Nanobody design against a Halomonadaceae DUF4258 protein

A phenylalanine on a helix stood out in this site, a large hydrophobic side chain among mostly polar and charged neighbours. It belonged to the target, a DUF4258 domain-containing protein from Halomonadaceae. All structures and binding effects described here were computed, and none was measured.

Target sequence: MKRTAFCDRFQRPVQVTRHAAERMALRRISQEQLETLLEHGSIRHKDDVRLWIAMALAERQDNLVCAAVVLEDRLIVKTVMHHFPWEN

Starting nanobody: QVQLVESGGGLVQPGGSLRLSCAASGFTFRPIVMGWYRQAPGKQRELVARFFVGGLTDYADSVKGRFTISGDNAKNTVYLQMNSLKPEDTAVYYCNAKSPRRGGGGGTEEYWGQGTQVTVSS

Backbone model:
């Protein structure tokens, strides 16, 4: 029984949707890599609540890795992407 | 009830400094962004600076390099350090905060403080 991960950067527990979890498995993104991404990735706001958080993660050939997240009472990870470019 | 309490305004000579504080309380959900807007007589309220949870900041061009916003996410408090003040900075400064709307859906609720007067004059 693991507790929900907590992101210090956003002072919020992390919730990974079923869709995002499936994408993490497909792209071989570990929970630890996700946590690193959320704490340290570069942020771009789409609006007040929707963010993209991206960084290069060590020893991957498919960078950047990006999470699309929503800020609510928790940090909701809606999906993850790889080969992510910082464009529009 | 949600409250935003500003402090730190006052009268200062050109070139002087002031530090504004805004303490937020009573939120069901913690704010995702807090910031400062200002309104001079006869002018529209304008953004001065914003502090997002996660550490990003946003400034009006007219204050970049002179004003610094900072925050304590754990205490829902934001500060505005105002240096090199000019007469055109004279305005009422309002604290603003947005929090997530209940039930999700991506919307926010917006709240305003009562304002604190900053006057820059010889």
């Amino acid at each position: 029984m693991k507790r929900t991960a907590f992101c210090d950067r956003f002072q919020r527990p992390v919730q990974v949707t079923r869709h995002a979890a499936e994408r993490m498995a497909l792209r071989r993104i570990s929970q630890e890599q996700l946590e690193t991404l959320l704490e340290h990735g570069s942020i771009r706001h789409k609006d007040d609540v929707r963010l993209w958080i991206a960084m290069a993660l060590a020893e991957r050939q498919d960078n950047l890795v990006c999470a699309a997240v929503v800020l609510e009472d928790r940090l909701i990870v809606k999906t993850v992407m790889h080969h992510f470019p910082w464009e529009n | 009830q949600v409250q935003l309490v500003e402090s730190g305004g006052g009268l200062v000579q050109p070139g002087g400094s002031l530090r504004l504080s805004c303490a937020a309380s009573g939120f069901t959900f913690r704010p995702i962004v807090m910031g400062w807007y200002r309104q001079a007589p006869g002018k529209q309220r304008e953004l001065v600076a914003r502090f997002f949870v996660g550490g990003l900041t946003d400034y009006a061009d007219s204050v970049k390099g002179r004003f610094t916003i900072s925050g304590d996410n754990a205490k829902n408090t934001v500060y505005l350090q105002m240096n090199s003040l000019k007469p055109e900075d004279t305005a009422v400064y309002y604290c603003n905060a947005k929090s997530p709307r209940r039930g999700g859906g991506g919307g926010t609720e917006e709240y305003w403080g009562q304002g604190t007067q900053v006057t820059v004059s010889s």

Numbering ran sequentially along each chain, without an antibody scheme. The target's site comprised helix residues Arg9 and Phe10, strand residues Ile43, His45 and Leu71, and loop residues Gln11, Arg12, Asp48, Val49, Glu72 and Asp73. Every replacement was made in the binding loops (CDRs) of the parent, meaning the best nanobody so far, initially the starting sequence.

The first design combined Ile32Thr in CDR1 with Gly106Arg and Thr108Ala in CDR3. Ile32 had rested against the target's Asp48, Val49 and Leu71, while the other two only grazed the surface. Predicted association was strongly disfavored relative to the parent. No reliable binding arrangement emerged, possibly because threonine brought a hydroxyl to a largely hydrophobic patch, although the CDR3 changes could also have contributed.

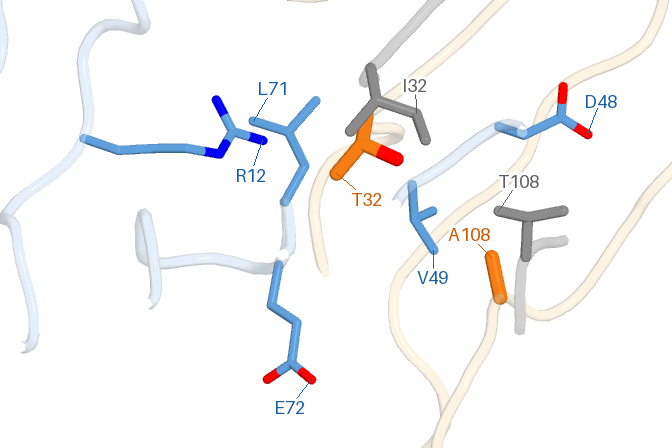
Ile32Thr and Thr108Ala are shown near target Asp48, Val49 and Leu71, with old side chains gray, new ones orange and target residues blue. Dashes in these pictures mark polar contacts in a single prediction; some don't hold up in repeat predictions, and the text doesn't count them.

Ile32Leu altered the same contact, alongside Gly107Ala and Thr108Gly, where the old residues had brushed target Val49. This variant was predicted to leave the binder far less able to bind. The complex could not be modelled with confidence. Leucine kept the hydrophobicity but moved the branch point, so side-chain shape or altered CDR3 flexibility may have mattered.

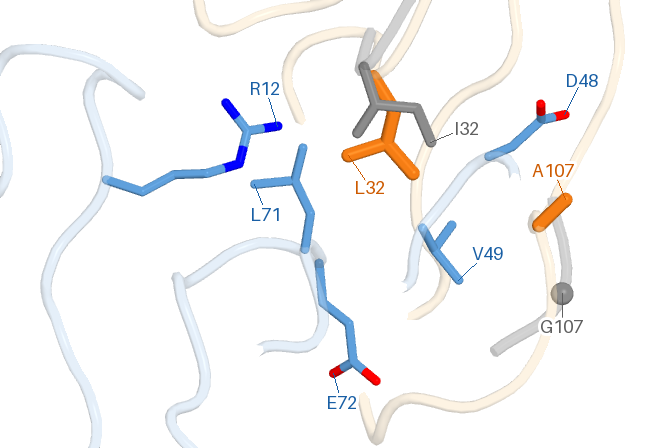
Ile32Leu and Gly107Ala are shown with target Asp48, Val49 and Leu71.

Phe29His and Arg30Tyr in CDR1 came with Lys98Tyr in CDR3. Phe29 had lain against target Asp73, Arg30 had hydrogen-bonded to target Gln11 and Arg12, and Lys98 had formed a salt bridge with target Asp48. In the prediction, this mutant looked like a large step backward. Its position on the target was uncertain, and removal of the salt bridge was one plausible cause.

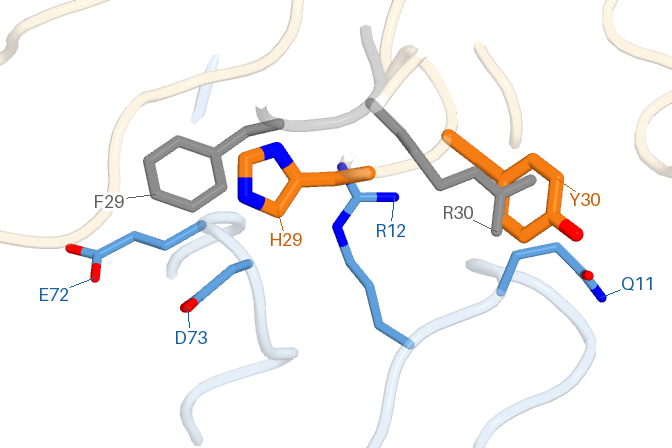
Arg30Tyr and Phe29His appear beside target Gln11, Arg12 and Asp73.

The next design joined Val53Met and Leu56Tyr in CDR2 with Gly106Trp at the interface edge. Val53 had contacted target Phe10 and Leu71, and Leu56 had met target Ile43. For computed binding, the combination was highly detrimental. No convincing complex formed, perhaps because the larger side chains could not all be accommodated.

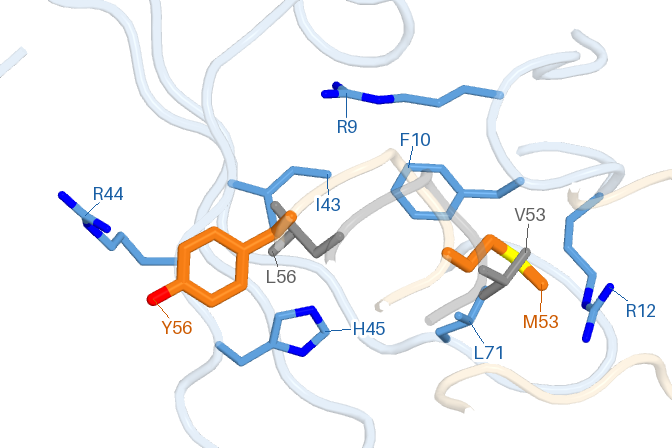
Val53Met and Leu56Tyr are drawn with target Phe10, Ile43, His45 and Leu71.

Arg30Glu was paired with Gly107Asp. Arg30 had bonded to the backbone of target Gln11, and Gly107 had skimmed target Val49. With these replacements, predicted binding was weaker than for the parent. Glu30 kept only its backbone hydrogen bond to target Arg12, and Asp107 found no lasting contact. Extra negative charge may have suited this already acidic site poorly.

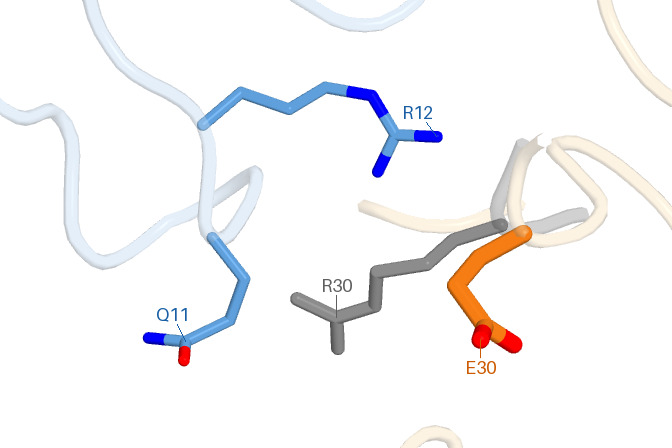
Arg30Glu is shown beside target Gln11 and Arg12.

Ile32Tyr and Phe52Leu changed the residue lying on target Val49 and Leu71 and the CDR2 ring lying on target His45. Modelled association was heavily disfavored relative to the parent. There was no dependable structure to inspect, but crowding by tyrosine and loss of aromatic packing were both possible.

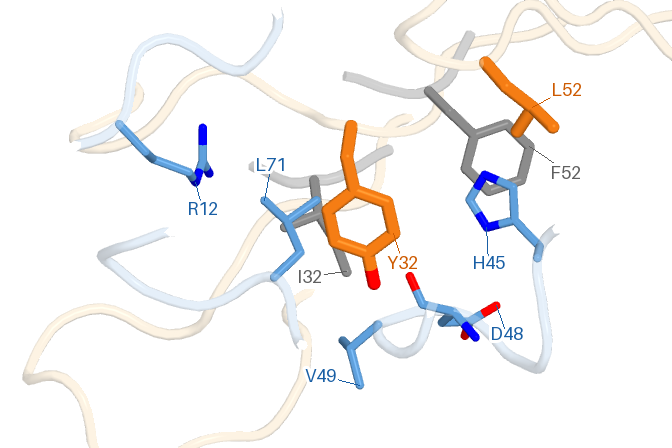
Ile32Tyr and Phe52Leu appear with target His45, Val49 and Leu71.

Leu56Met and Gly104Ser replaced the leucine against target Ile43 and a CDR3 glycine that grazed target Glu72. The variant was expected to leave the binder about as able to bind as before. Met56 reached target His45 as well as Ile43, while Ser104 stayed peripheral. The added contact brought no evident benefit, and the parent was kept.

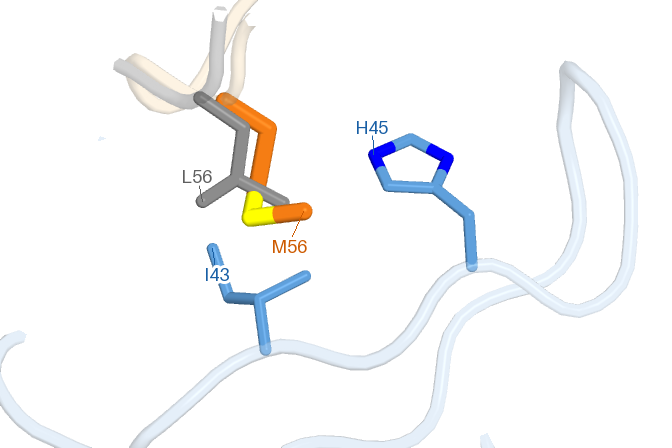
Leu56Met is drawn with target Ile43 and His45.

Arg30Pro and Leu56Asn replaced the arginine bonded to target Gln11 and Arg12 and the leucine on target Ile43. This mutant looked like an improvement in predicted binding and became the parent. Pro30 retained the backbone bond to Arg12, while Asn56 both touched Ile43 and hydrogen-bonded to its backbone. Binder Gly54 gained a backbone bond to target Arg9, although Ile32 and Lys98 in the binder lost some packing. Proline may have stiffened CDR1 and asparagine may have anchored CDR2, but their effects were not separated.

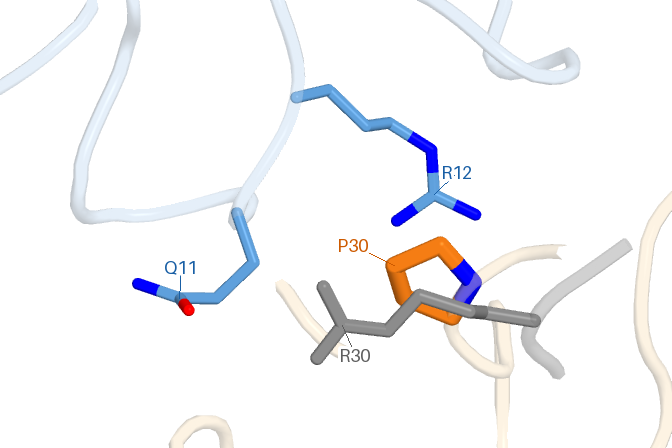
Arg30Pro is shown with target Gln11 and Arg12.

Ile32Val, Val53Ile and Pro100Ala followed. In the parent, Ile32 touched target Leu71, Val53 touched target Phe10 and Leu71, and Pro100 in CDR3 touched target Glu72. For predicted binding, the set was beneficial, and all three were carried forward. Val32 reached both Val49 and Leu71 on the target, Ile53 kept only Phe10, and Ala100 stayed on Glu72. The binder's framework Asn73 lost a hydrogen bond to target Arg9. Shifting hydrophobic bulk between the loops may have seated them better.

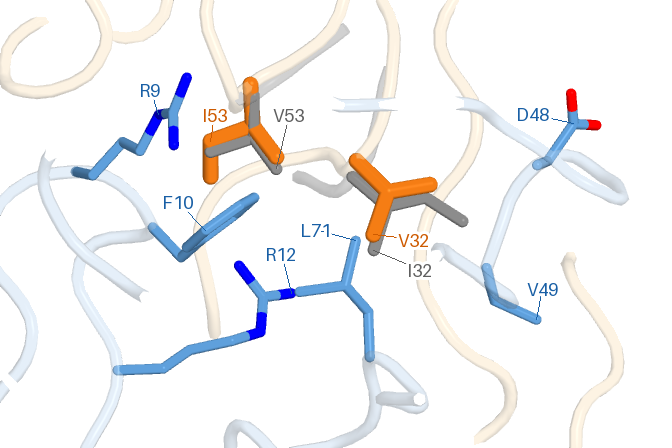
Ile32Val and Val53Ile appear with target Phe10, Val49 and Leu71.

Pro30Leu came with Gly107Phe and Thr108Ile. Pro30 had contacted target Gln11 and Arg12, and both CDR3 residues had brushed target Val49. With these in place, computed binding was much weaker than for the parent. Leu30 preserved the proline's contacts, Ile108 settled on Val49, Phe107 had no stable partner, and binder Val33 and Arg50 engaged target Asp48. The contacts did not explain the decline, though lost proline rigidity might have.

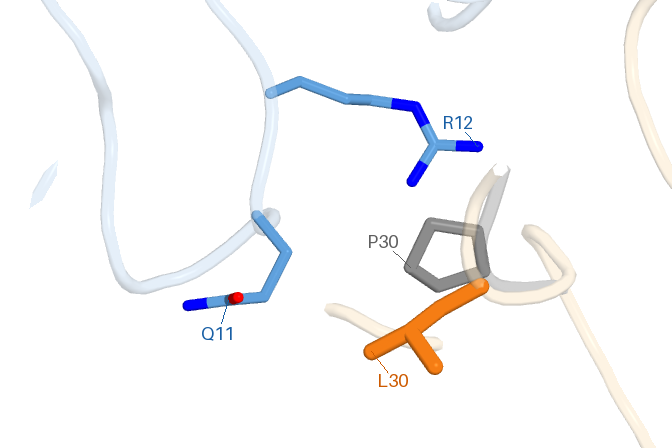
Pro30Leu is drawn beside target Gln11 and Arg12.

Ile53Val and Ala100Pro restored the starting residues at positions touching target Phe10 and Glu72. Predicted association was on par with the parent, which was retained. Both contacts persisted. Because this design differed from the previous parent only by Ile32Val, it pointed to that valine as the likely source of the preceding gain.

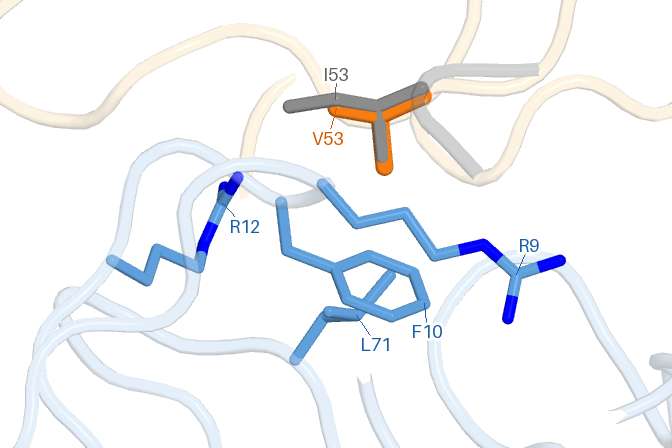
Ile53Val is shown with target Phe10 and Leu71.

Gly104Ser and Gly106Arg replaced glycines lightly touching target Glu72 and Val49, respectively. The variant was predicted to bind about as well as the parent and was not adopted. Ser104 made a backbone hydrogen bond to Glu72, while Arg106 held no steady contact. This glycine-rich stretch may have been too mobile for the bond to add much.

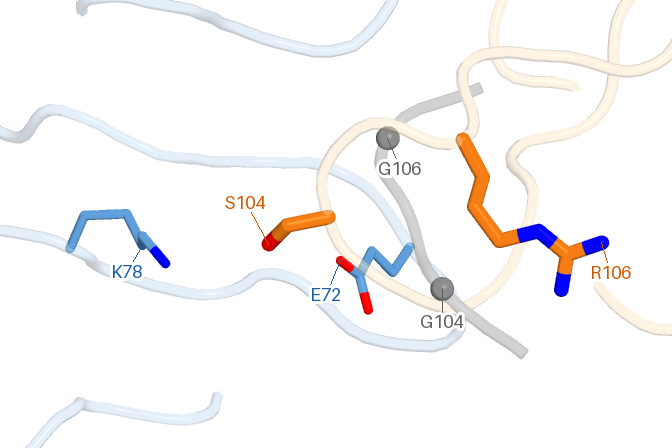
Gly104Ser and Gly106Arg appear near target Glu72 and Lys78, with the old binder overlaid on the new pose.

Pro30Glu, Phe52Met and Ile53Val changed residues resting on target Gln11, His45 and Phe10, respectively. The modelled mutant looked like a major step backward. Glu30 lost the Gln11 packing, Met52 stayed on His45, Val53 touched target Phe10 and Leu71, and binder Arg50 and Lys98 gained contacts with target Asp48. Since Val53 had been tolerated, suspicion fell on removing the proline, the aromatic ring or both.

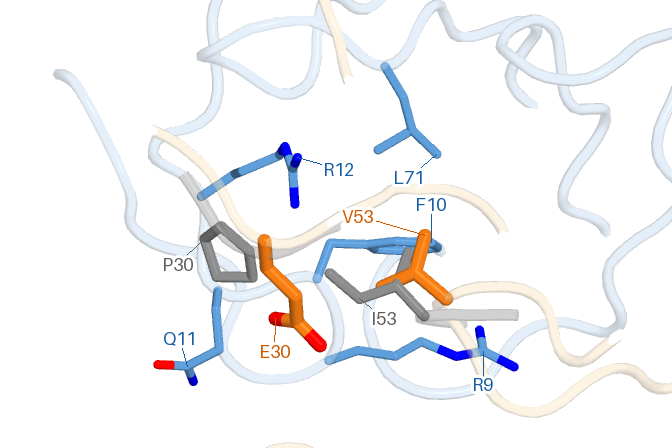
Ile53Val and Pro30Glu are drawn with target Phe10, Gln11, Arg12 and Leu71.

Phe29His, Gly54Pro and Lys98Tyr altered the ring on target Asp73, the glycine bonded to target Arg9 and the lysine paired with target Asp48. For predicted binding, they were severely detrimental. No trustworthy placement was found. Proline could have distorted CDR2, but the other two replacements had already appeared in a similarly poor design.

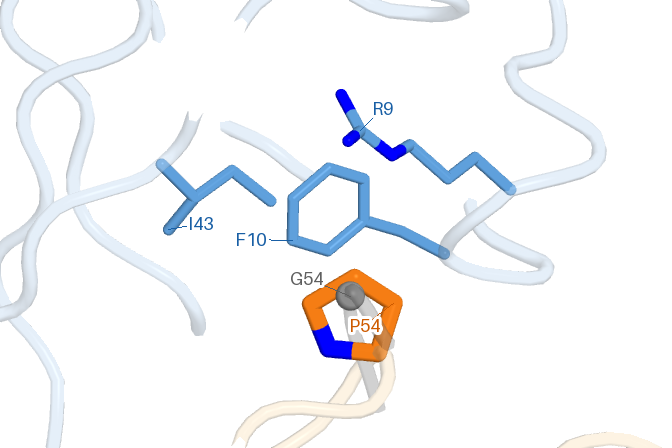
Gly54Pro is shown near target Arg9, Phe10 and Ile43.

Ile53Glu, Gly104Arg and Gly106Val replaced the isoleucine on target Phe10 and two peripheral glycines. With them in place, expected binding was far weaker than for the parent. Glu53 still touched Phe10 and formed a salt bridge with target Arg12, but binder Gly54 lost its bond to target Arg9, and neither new CDR3 residue held a contact. The salt bridge may not have repaid the cost of placing a charge against a hydrophobic ring.

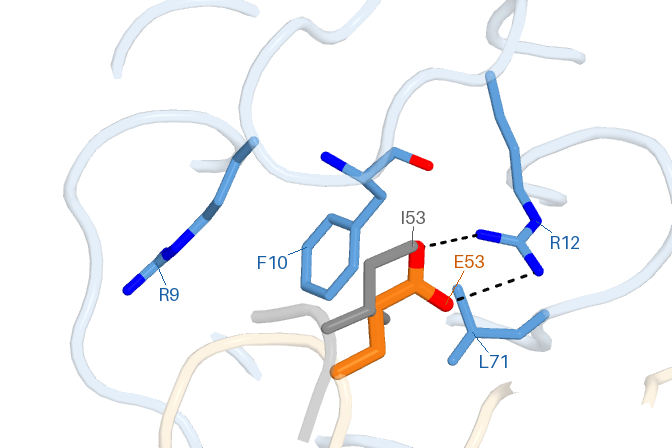
Ile53Glu appears with target Arg9, Phe10 and Arg12.

Phe29Ala and Gly106Thr replaced the ring against target Asp73 and a glycine skimming target Val49. Computed association was level with the parent, which stayed unchanged. Both new residues made only glancing contacts. Binder Asn56 lost its packing on target Ile43, while binder Asn73 regained its bond to target Arg9. The ring therefore seemed dispensable, making Lys98Tyr a likelier suspect in the designs it shared with Phe29His.

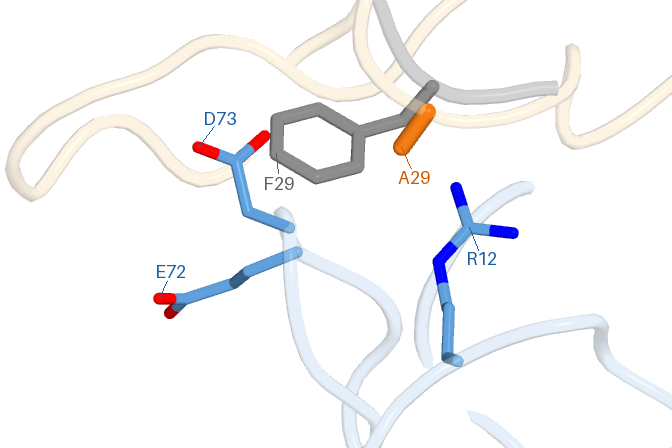
Phe29Ala is drawn with target Arg12, Glu72 and Asp73.

Val32Pro, Ala100Pro and Glu110Asp came together. Val32 had lain on target Val49 and Leu71 and Ala100 on target Glu72, while Glu110 in CDR3 had no regular partner. This mutant looked like a step backward in predicted binding. Both prolines kept those contacts, Asp110 remained unengaged, and packing on target Asp48 increased, but binder Gly54 lost its bond to target Arg9. Pro100 had been tolerated before, so a backbone constraint from Pro32 was a plausible cause.

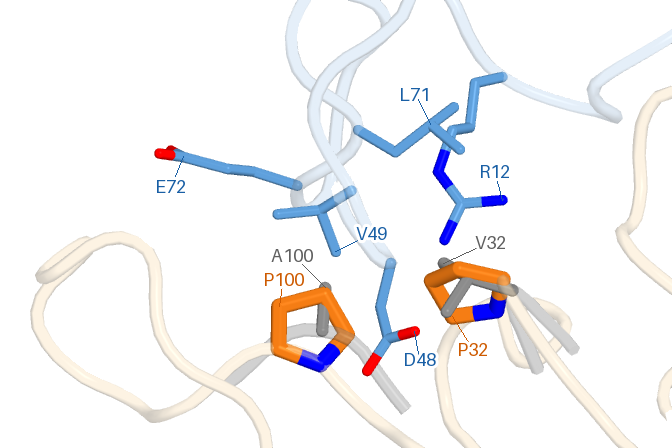
Val32Pro and Ala100Pro are shown with target Val49, Leu71 and Glu72.

Val33Asp and Ala100Leu changed a CDR1 valine just touching target Asp48 and the alanine on target Glu72. For modelled binding, the pair was detrimental. Leu100 kept its contact, but Asp33 sat close to the like charge of Asp48, and binder Val32 and Asn56 lost packing on target Val49 and Ile43. Repulsion was the likely reason, although leucine's bulk was not ruled out.

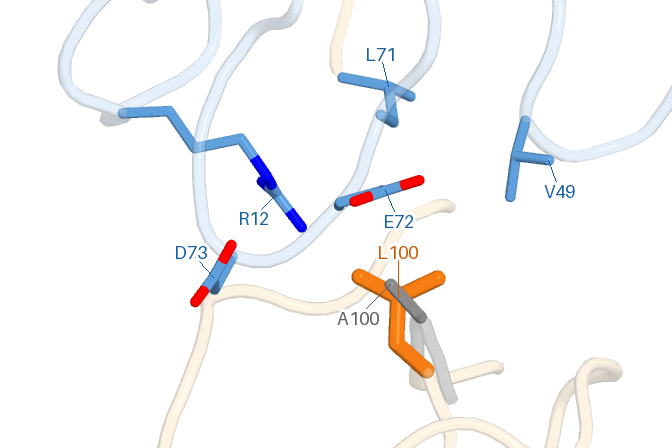
Ala100Leu appears with target Val49, Leu71 and Glu72.

The best design overall carried Arg30Pro, Ile32Val, Val53Ile, Leu56Asn and Pro100Ala. It was predicted to bind far better than the starting nanobody, with moderate confidence in its modelled interface.

Final nanobody: QVQLVESGGGLVQPGGSLRLSCAASGFTFPPVVMGWYRQAPGKQRELVARFFIGGNTDYADSVKGRFTISGDNAKNTVYLQMNSLKPEDTAVYYCNAKSARRGGGGGTEEYWGQGTQVTVSS

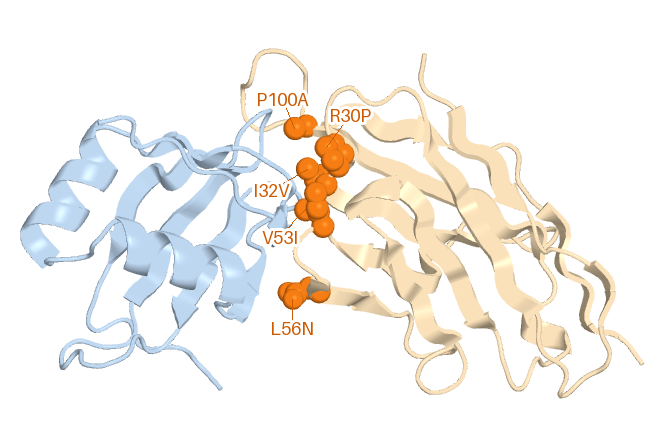
The whole final complex is shown with the target pale blue, the binder pale orange and side chains that differ from the start as orange spheres.

The predictions favored a binder with compact hydrophobic side chains and hydrogen bonds involving the backbone. In CDR1, that meant proline at position 30 beside target Gln11 and Arg12, and valine at 32 on target Val49 and Leu71. In CDR2, it meant phenylalanine at 52 on target His45, valine or isoleucine at 53 on target Phe10, glycine at 54 bonding to target Arg9, and asparagine at 56 bonding to the backbone of target Ile43. In CDR3, the favored designs kept lysine at 98 opposite target Asp48 and alanine or proline at 100 against target Glu72. The binder's Phe29 appeared optional, and changes to its glycine-rich stretch brought no evident gain. Although the evidence came from combined replacements, the predictions favored avoiding acidic residues at binder positions 30, 33 and 53, bulky or polar residues at 32, proline at 32 or 54, and loss of the lysine at 98.